Biochemist: The target is translation initiation factor IF-1: MAKEEAIEVQGVVKEALPNTTFRVELEGGHIILAHLSGKMRKHYIRIVPGDSVKVELSPYDLNKGRIVFRER

The starting nanobody, numbered sequentially, is: EVQLVESGGGLVQTGGSLRLSCTASGSLSRFSIMGWYRQVPGTQYELVAGIFSTGRAFYEDSVKGRFTISRDNAKNTLYLQMNSLKPEDTGMYYCAGGFRGEPTKSWGQGTQVTVSS

Predicted structure:
Amino acid sequence: MAKEEAIEVQGVVKEALPNTTFRVELEGGHIILAHLSGKMRKHYIRIVPGDSVKVELSPYDLNKGRIVFRER
Amino acid sequence: EVQLVESGGGLVQTGGSLRLSCTASGSLSRFSIMGWYRQVPGTQYELVAGIFSTGRAFYEDSVKGRFTISRDNAKNTLYLQMNSLKPEDTGMYYCAGGFRGEPTKSWGQGTQVTVSS
Repeated sequence: MAKEEAIEVQGVVKEALPNTTFRVELEGGHIILAHLSGKMRKHYIRIVPGDSVKVELSPYDLNKGRIVFRER
Repeated sequence: EVQLVESGGGLVQTGGSLRLSCTASGSLSRFSIMGWYRQVPGTQYELVAGIFSTGRAFYEDSVKGRFTISRDNAKNTLYLQMNSLKPEDTGMYYCAGGFRGEPTKSWGQGTQVTVSS
């Protein structure tokens, strides 16, 4: 079975940056740069500082991730 | 800049164990997250295991139950205990960390792990 399971973590958006990029604070004060998932972009989901989000961590860079869900 | 140095790699038979160590030139407390990556030459790096500064660890599915990540702030060292090793675990292992409050990272030079059948 060739199933890839992403590591999902909760975080709080700290800052909106250009090009649908965000700084998101995770557990222990860890801050990542995260982009919106293609699905969220397609549905015009707006993310603002203070939002609670679910993030998939990059399997290649612990400082990067992808926002896949907004809990608000 | 904090330097990270990996050690503990080697040649081991299938089913064997190794413990990797990663020492930092500065305090590990500066890292909000740390982890281990591995690479087979010609492939992309893959995350093996990570640990938040809170102590919460997470693992890639292929190593769950076999590998344990831990950190010892008194010794300024990050560890990866690797048990029940398989040939598929062969690769260069890297220690990496993300700094607290900053989107920057530090990366070591690697230690080779070779698992023979």

Structural biologist: All structures and binding effects here are computed estimates that only experiments could confirm.

Biochemist: The first trial makes F52L and K105D in the binder. Phe52 in CDR2 rests on the target's Val9, Leu26 and Glu27, while Lys105 in CDR3 forms a salt bridge with target Asp61. Does the variant retain less predicted affinity than the starting baseline?

Structural biologist: Yes, less, and no reliable pose emerges. Leucine may cover the hydrophobic patch less fully, and aspartate could repel target Asp61, but their effects cannot be separated.

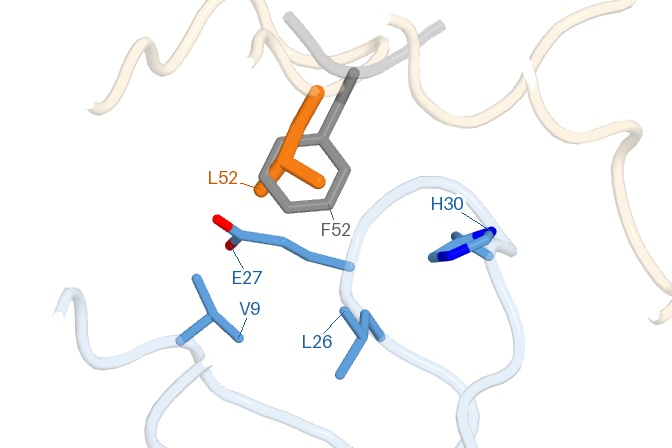
F52L near target Val9, Leu26, Glu27 and His30, with the old side chain gray, the new one orange and target residues blue. Only one of the repeated predictions is pictured each time, with dashes for its possible hydrogen bonds; only those that persist from model to model count as bonds in the text.

Biochemist: K105Q alone removes the charge from that salt bridge. Does predicted binding match, exceed or fall short of the baseline?

Structural biologist: It roughly matches, so the baseline stays. Glutamine lies against target Asp61 and hydrogen-bonds to it, apparently an adequate replacement for the charge pair.

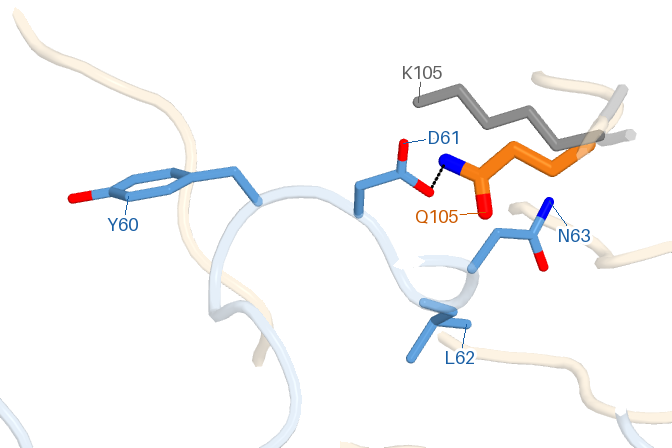
K105Q beside target Tyr60, Asp61, Leu62 and Asn63.

Biochemist: Next come A57G and G98T. Ala57 in CDR2 has no consistent target contact, and Gly98 in CDR3 only grazes target His30 and Asn63. Do they improve or spoil modelled binding?

Structural biologist: They improve it, and both enter the baseline. Thr98 settles against both target residues and hydrogen-bonds to Asn63, plausibly filling a gap. Gly57 still makes no steady contact, though it could contribute through loop shape.

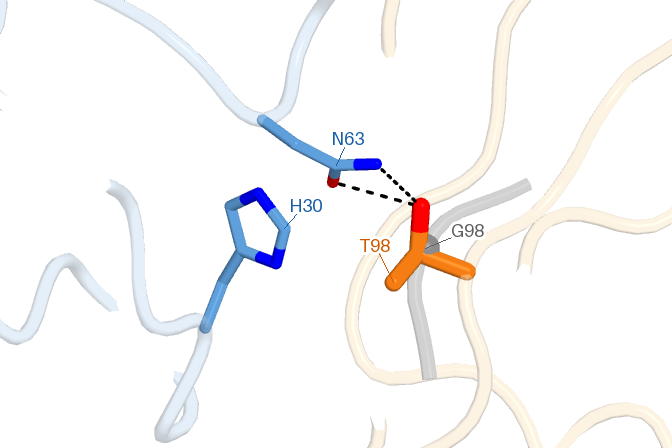
G98T with target His30 and Asn63.

Biochemist: T98Q replaces that threonine, and K105Y replaces the lysine, which now touches target Asn63 as well as Asp61. Is that a predicted upgrade or downgrade?

Structural biologist: A downgrade. Gln98 keeps the hydrogen bond to Asn63 but loses the packing. Tyr105 trades the salt bridge for contact with target Leu62 and hydrogen bonds to the backbone of Leu62 and Asn63. Meanwhile, binder Tyr37 loses its bond to the Leu62 backbone. The new contacts seem not to repay the losses.

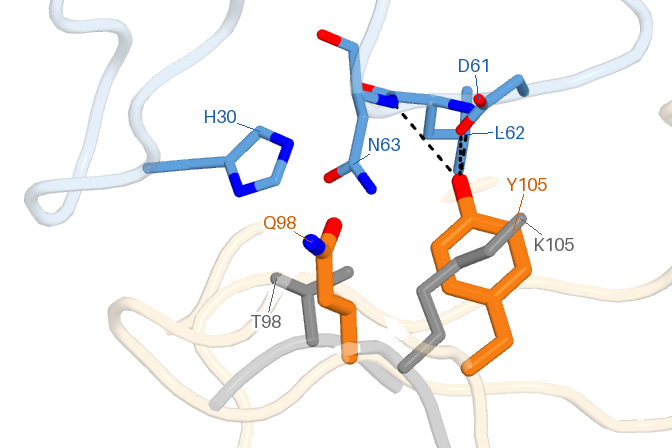
K105Y and T98Q among target His30, Asp61, Leu62 and Asn63.

Biochemist: Now I33G and T54A. Ile33 in CDR1 sits against target His30 and Leu62, and Thr54 in CDR2 touches and hydrogen-bonds to target Glu27. Is the modelled binding tighter or looser?

Structural biologist: Far looser, with no dependable pose. Glycine removes a hydrophobic side chain and alanine a hydroxyl, and either loss could matter.

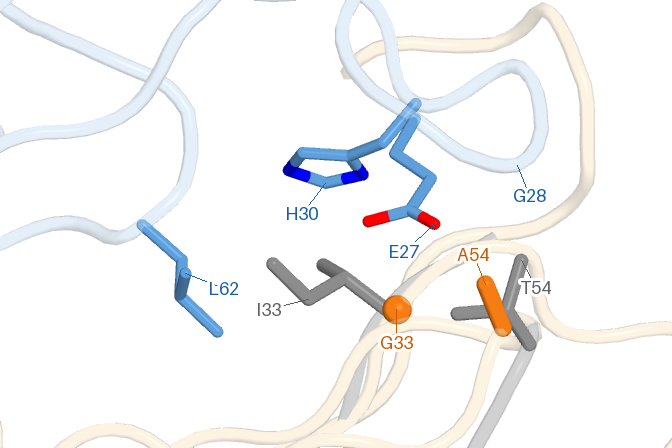
I33G and T54A with target Glu27, Gly28, His30 and Leu62.

Biochemist: What about F52R with T98Q, changing the ring on target Val9, Leu26 and Glu27 and the threonine on His30 and Asn63? Worth it?

Structural biologist: Probably not, as binding is predicted to fall sharply and the pose is uncertain. Arginine brings charge to a largely hydrophobic patch, while glutamine may again fit less snugly than threonine.

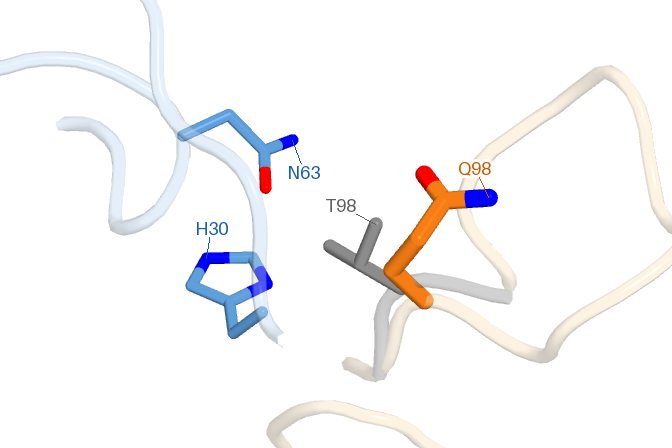
T98Q near target His30 and Asn63, with the variant laid onto the earlier design's pose.

Biochemist: F58E changes a CDR2 ring that lies on target Ile7, Leu57 and Leu62. Does it retain less predicted affinity?

Structural biologist: Yes, far less, and no convincing pose appears. This single substitution probably pays both for the lost ring and for placing a carboxylate among hydrophobic side chains.

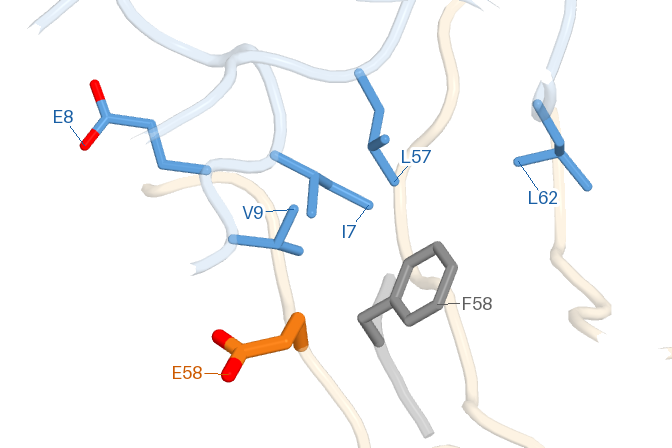
F58E with target Ile7, Glu8, Val9, Leu57 and Leu62.

Biochemist: I33T alters only the isoleucine against target His30 and Leu62. Does computed binding match, exceed or fall short of the baseline?

Structural biologist: It falls short. Threonine still touches both and adds a hydrogen bond to His30, but likely covers Leu62 less well than the larger, nonpolar isoleucine. The binder's own Asp61 also comes against target Glu5, bringing like charges together.

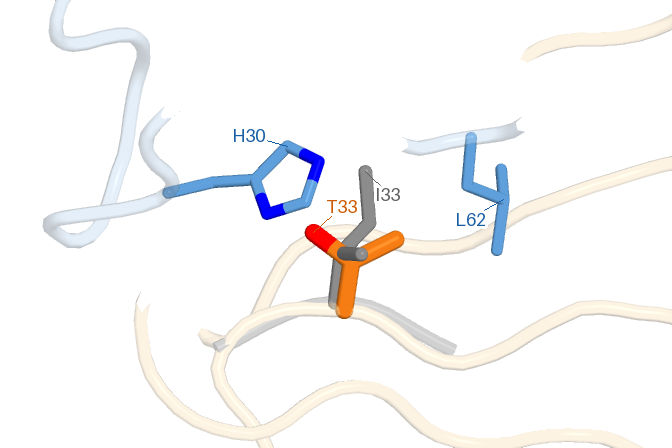
I33T beside target His30 and Leu62.

Biochemist: The next trial pairs S53Y with F58Y. Ser53 in CDR2 hydrogen-bonds to the backbone of target Gly28, and Phe58 covers target Ile7, Leu57 and Leu62. Do they improve or spoil predicted binding?

Structural biologist: They spoil it badly, leaving no trustworthy pose. Tyr53 may be too bulky, or the hydroxyl of Tyr58 may be unwelcome in hydrophobic surroundings.

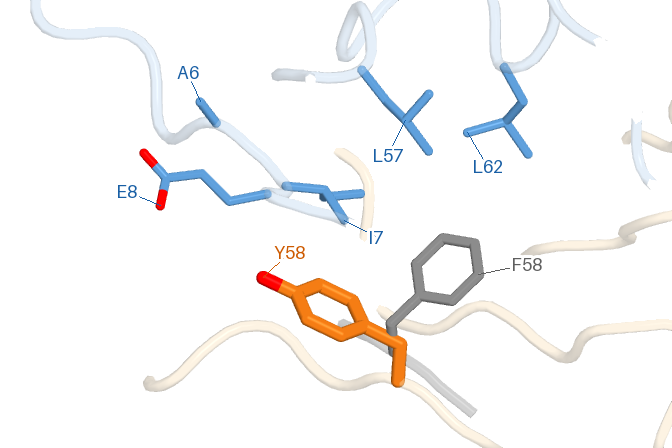
F58Y with target Ala6, Ile7, Glu8, Leu57 and Leu62.

Biochemist: Then F52T and R100H. Phe52 covers target Val9, Leu26 and Glu27, and Arg100 in CDR3 hydrogen-bonds to the target's Gly28 backbone. Upgrade or downgrade in the predictions?

Structural biologist: A large downgrade, without a settled pose. Threonine may leave the patch uncovered, and histidine may not reach the backbone. Every replacement of Phe52 so far fares worse, but always alongside another substitution.

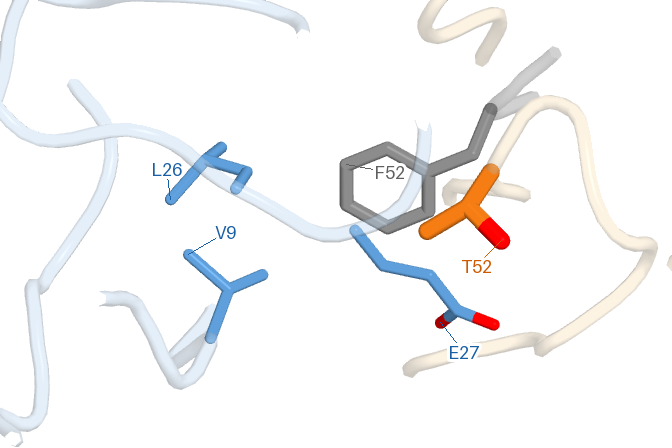
F52T near target Val9, Leu26 and Glu27.

Biochemist: T98K alone replaces the threonine nestled against target His30 and Asn63. Is it predicted to bind more tightly or loosely?

Structural biologist: Much more loosely, and the pose is unresolved. A long, charged side chain probably cannot fit where a compact one does, which also agrees with the glutamine variants.

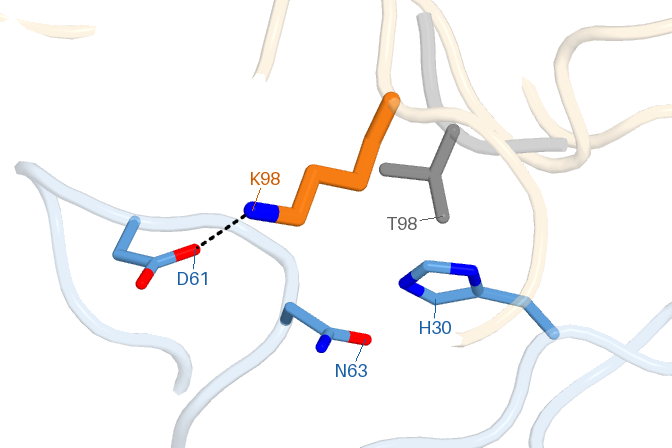
T98K with target His30, Asp61 and Asn63.

Biochemist: Consider S32L with F58Y. Ser32 in CDR1 touches and hydrogen-bonds to target His30, and Phe58 is the ring on target Ile7, Leu57 and Leu62. Worth it?

Structural biologist: Probably not. Binding is expected to drop steeply, with no credible pose. Leucine adds bulk and cannot make serine's hydrogen bond. Tyr58 is again a suspect, though it is never tried alone.

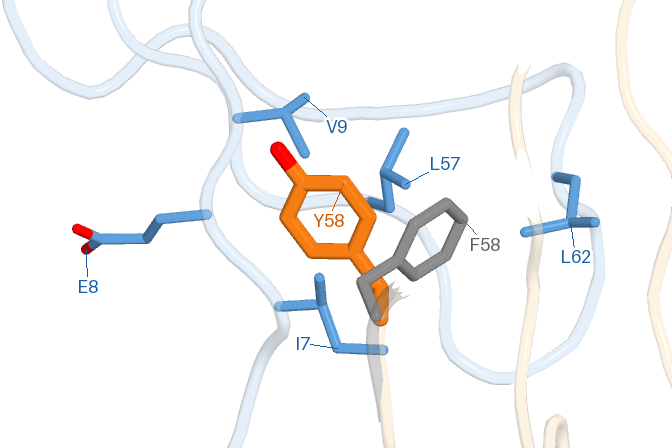
F58Y near target Ile7, Glu8, Val9, Leu57 and Leu62, with the variant laid onto the earlier design's pose.

Biochemist: S53N changes the serine bonded to the target's Gly28 backbone. Does it retain less modelled affinity?

Structural biologist: No, about the same, and the baseline keeps serine. Asparagine preserves the bond and leans on Gly28, while binder Leu47 gains contact with target Ile7. A small hydrogen-bonding side chain seems sufficient here.

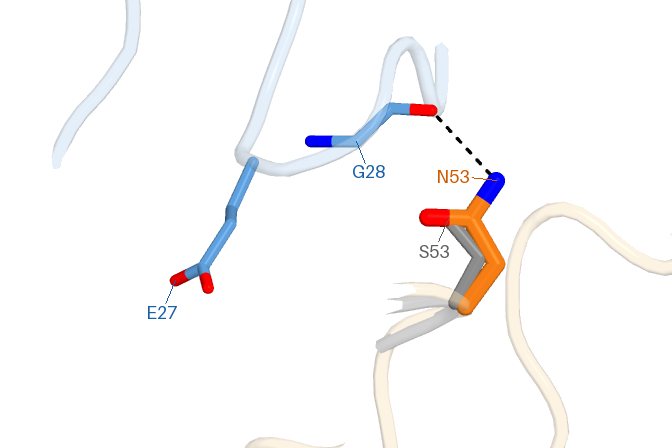
S53N beside target Glu27 and Gly28.

Biochemist: K105Q returns, now with Gly57 and Thr98 present and the lysine contacting target Asp61 and Asn63. Does predicted binding match, exceed or fall short of the baseline?

Structural biologist: It exceeds it, so Gln105 is carried forward. Glutamine stays against Asn63 without the salt bridge, and binder Asp61 touches target Glu5. Those contacts do not explain the gain, but the earlier tie suggests that this substitution depends on its background.

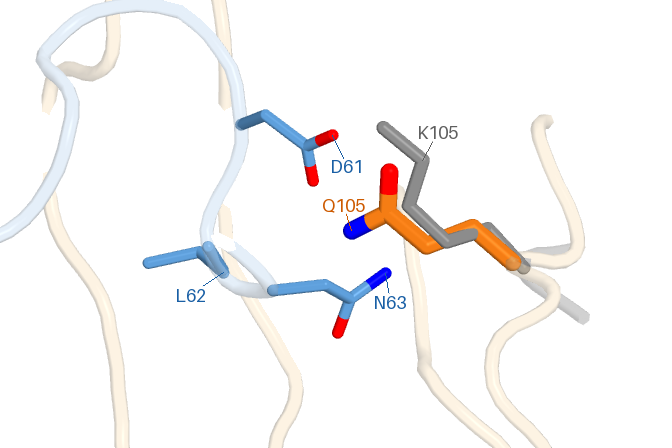
K105Q with target Asp61, Leu62 and Asn63.

Biochemist: Now I33W and R56K. Ile33 contacts target His30 and Leu62, while Arg56 in CDR2 lies along target Glu27 in a salt bridge. Do they improve or spoil computed binding?

Structural biologist: They spoil it severely, and no clear pose remains. Tryptophan may overfill isoleucine's space. Lysine keeps the charge but may not reproduce arginine's geometry.

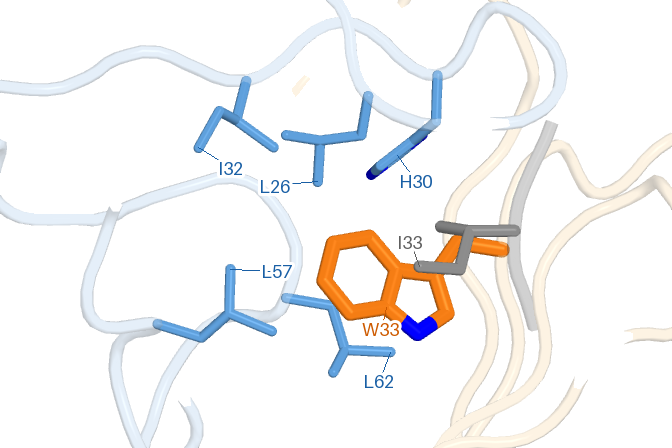
I33W among target Leu26, His30, Ile32, Leu57 and Leu62.

Biochemist: R100W and P103T both change CDR3. Arg100 bonds to the target's Gly28 backbone, and the backbone of Pro103 bonds to target Asn63. A predicted upgrade or downgrade?

Structural biologist: An upgrade, and both join the baseline. Trp100 gives up the hydrogen bond and rests on target Gly29, whose exposed backbone may suit a flat ring. Thr103 keeps the bond to Asn63 and may relax the loop. Neither can be credited alone.

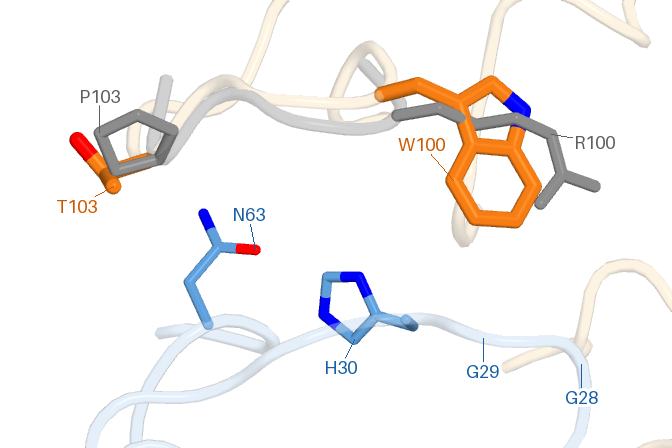
R100W and P103T with target Gly28, Gly29, His30 and Asn63.

Biochemist: Which design is best overall?

Structural biologist: The one carrying A57G, G98T, R100W, P103T and K105Q. It is predicted to bind far better than the start, with moderate confidence in its interface.

Its sequence is: EVQLVESGGGLVQTGGSLRLSCTASGSLSRFSIMGWYRQVPGTQYELVAGIFSTGRGFYEDSVKGRFTISRDNAKNTLYLQMNSLKPEDTGMYYCAGTFWGETTQSWGQGTQVTVSS

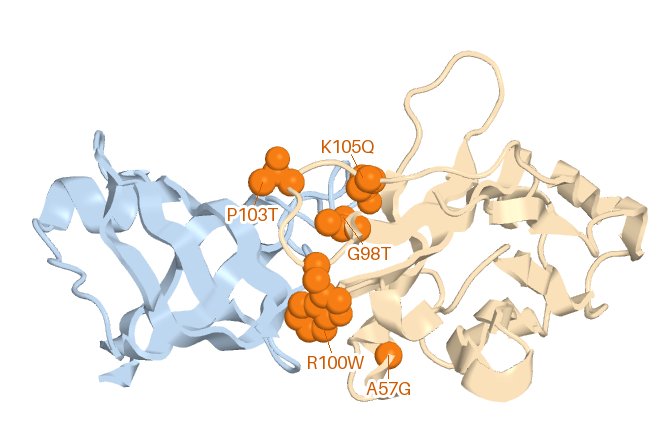
The final complex, with the target pale blue, the binder pale orange and side chains that differ from the start as orange spheres.

Biochemist: So what does this target want from a binder?

Structural biologist: The predictions favor hydrophobic cover: Phe58 on target Ile7, Leu57 and Leu62, Ile33 on His30 and Leu62, and probably Phe52 on Val9 and Leu26. The binder's framework residues Tyr37, Gln44, Tyr45 and Leu47, never varied here, hold the target's loop from Pro59 to Leu62.

Around that core, they favor keeping Ser32 on target His30, serine or asparagine at 53 for the Gly28 backbone, and Thr54 and Arg56 on Glu27. In CDR3, they favor compact Thr98 against target His30 and Asn63, the pairing of Trp100 with Thr103, and neutral Gln105, which hydrogen-bonds to target Asp61 in the final model.

They disfavor charge on the hydrophobic patches, long side chains at 98, and a smaller or polar residue at 33. Added bulk at 32, 33 or 53 and tyrosine at 58 also look risky, though that evidence comes only from paired substitutions.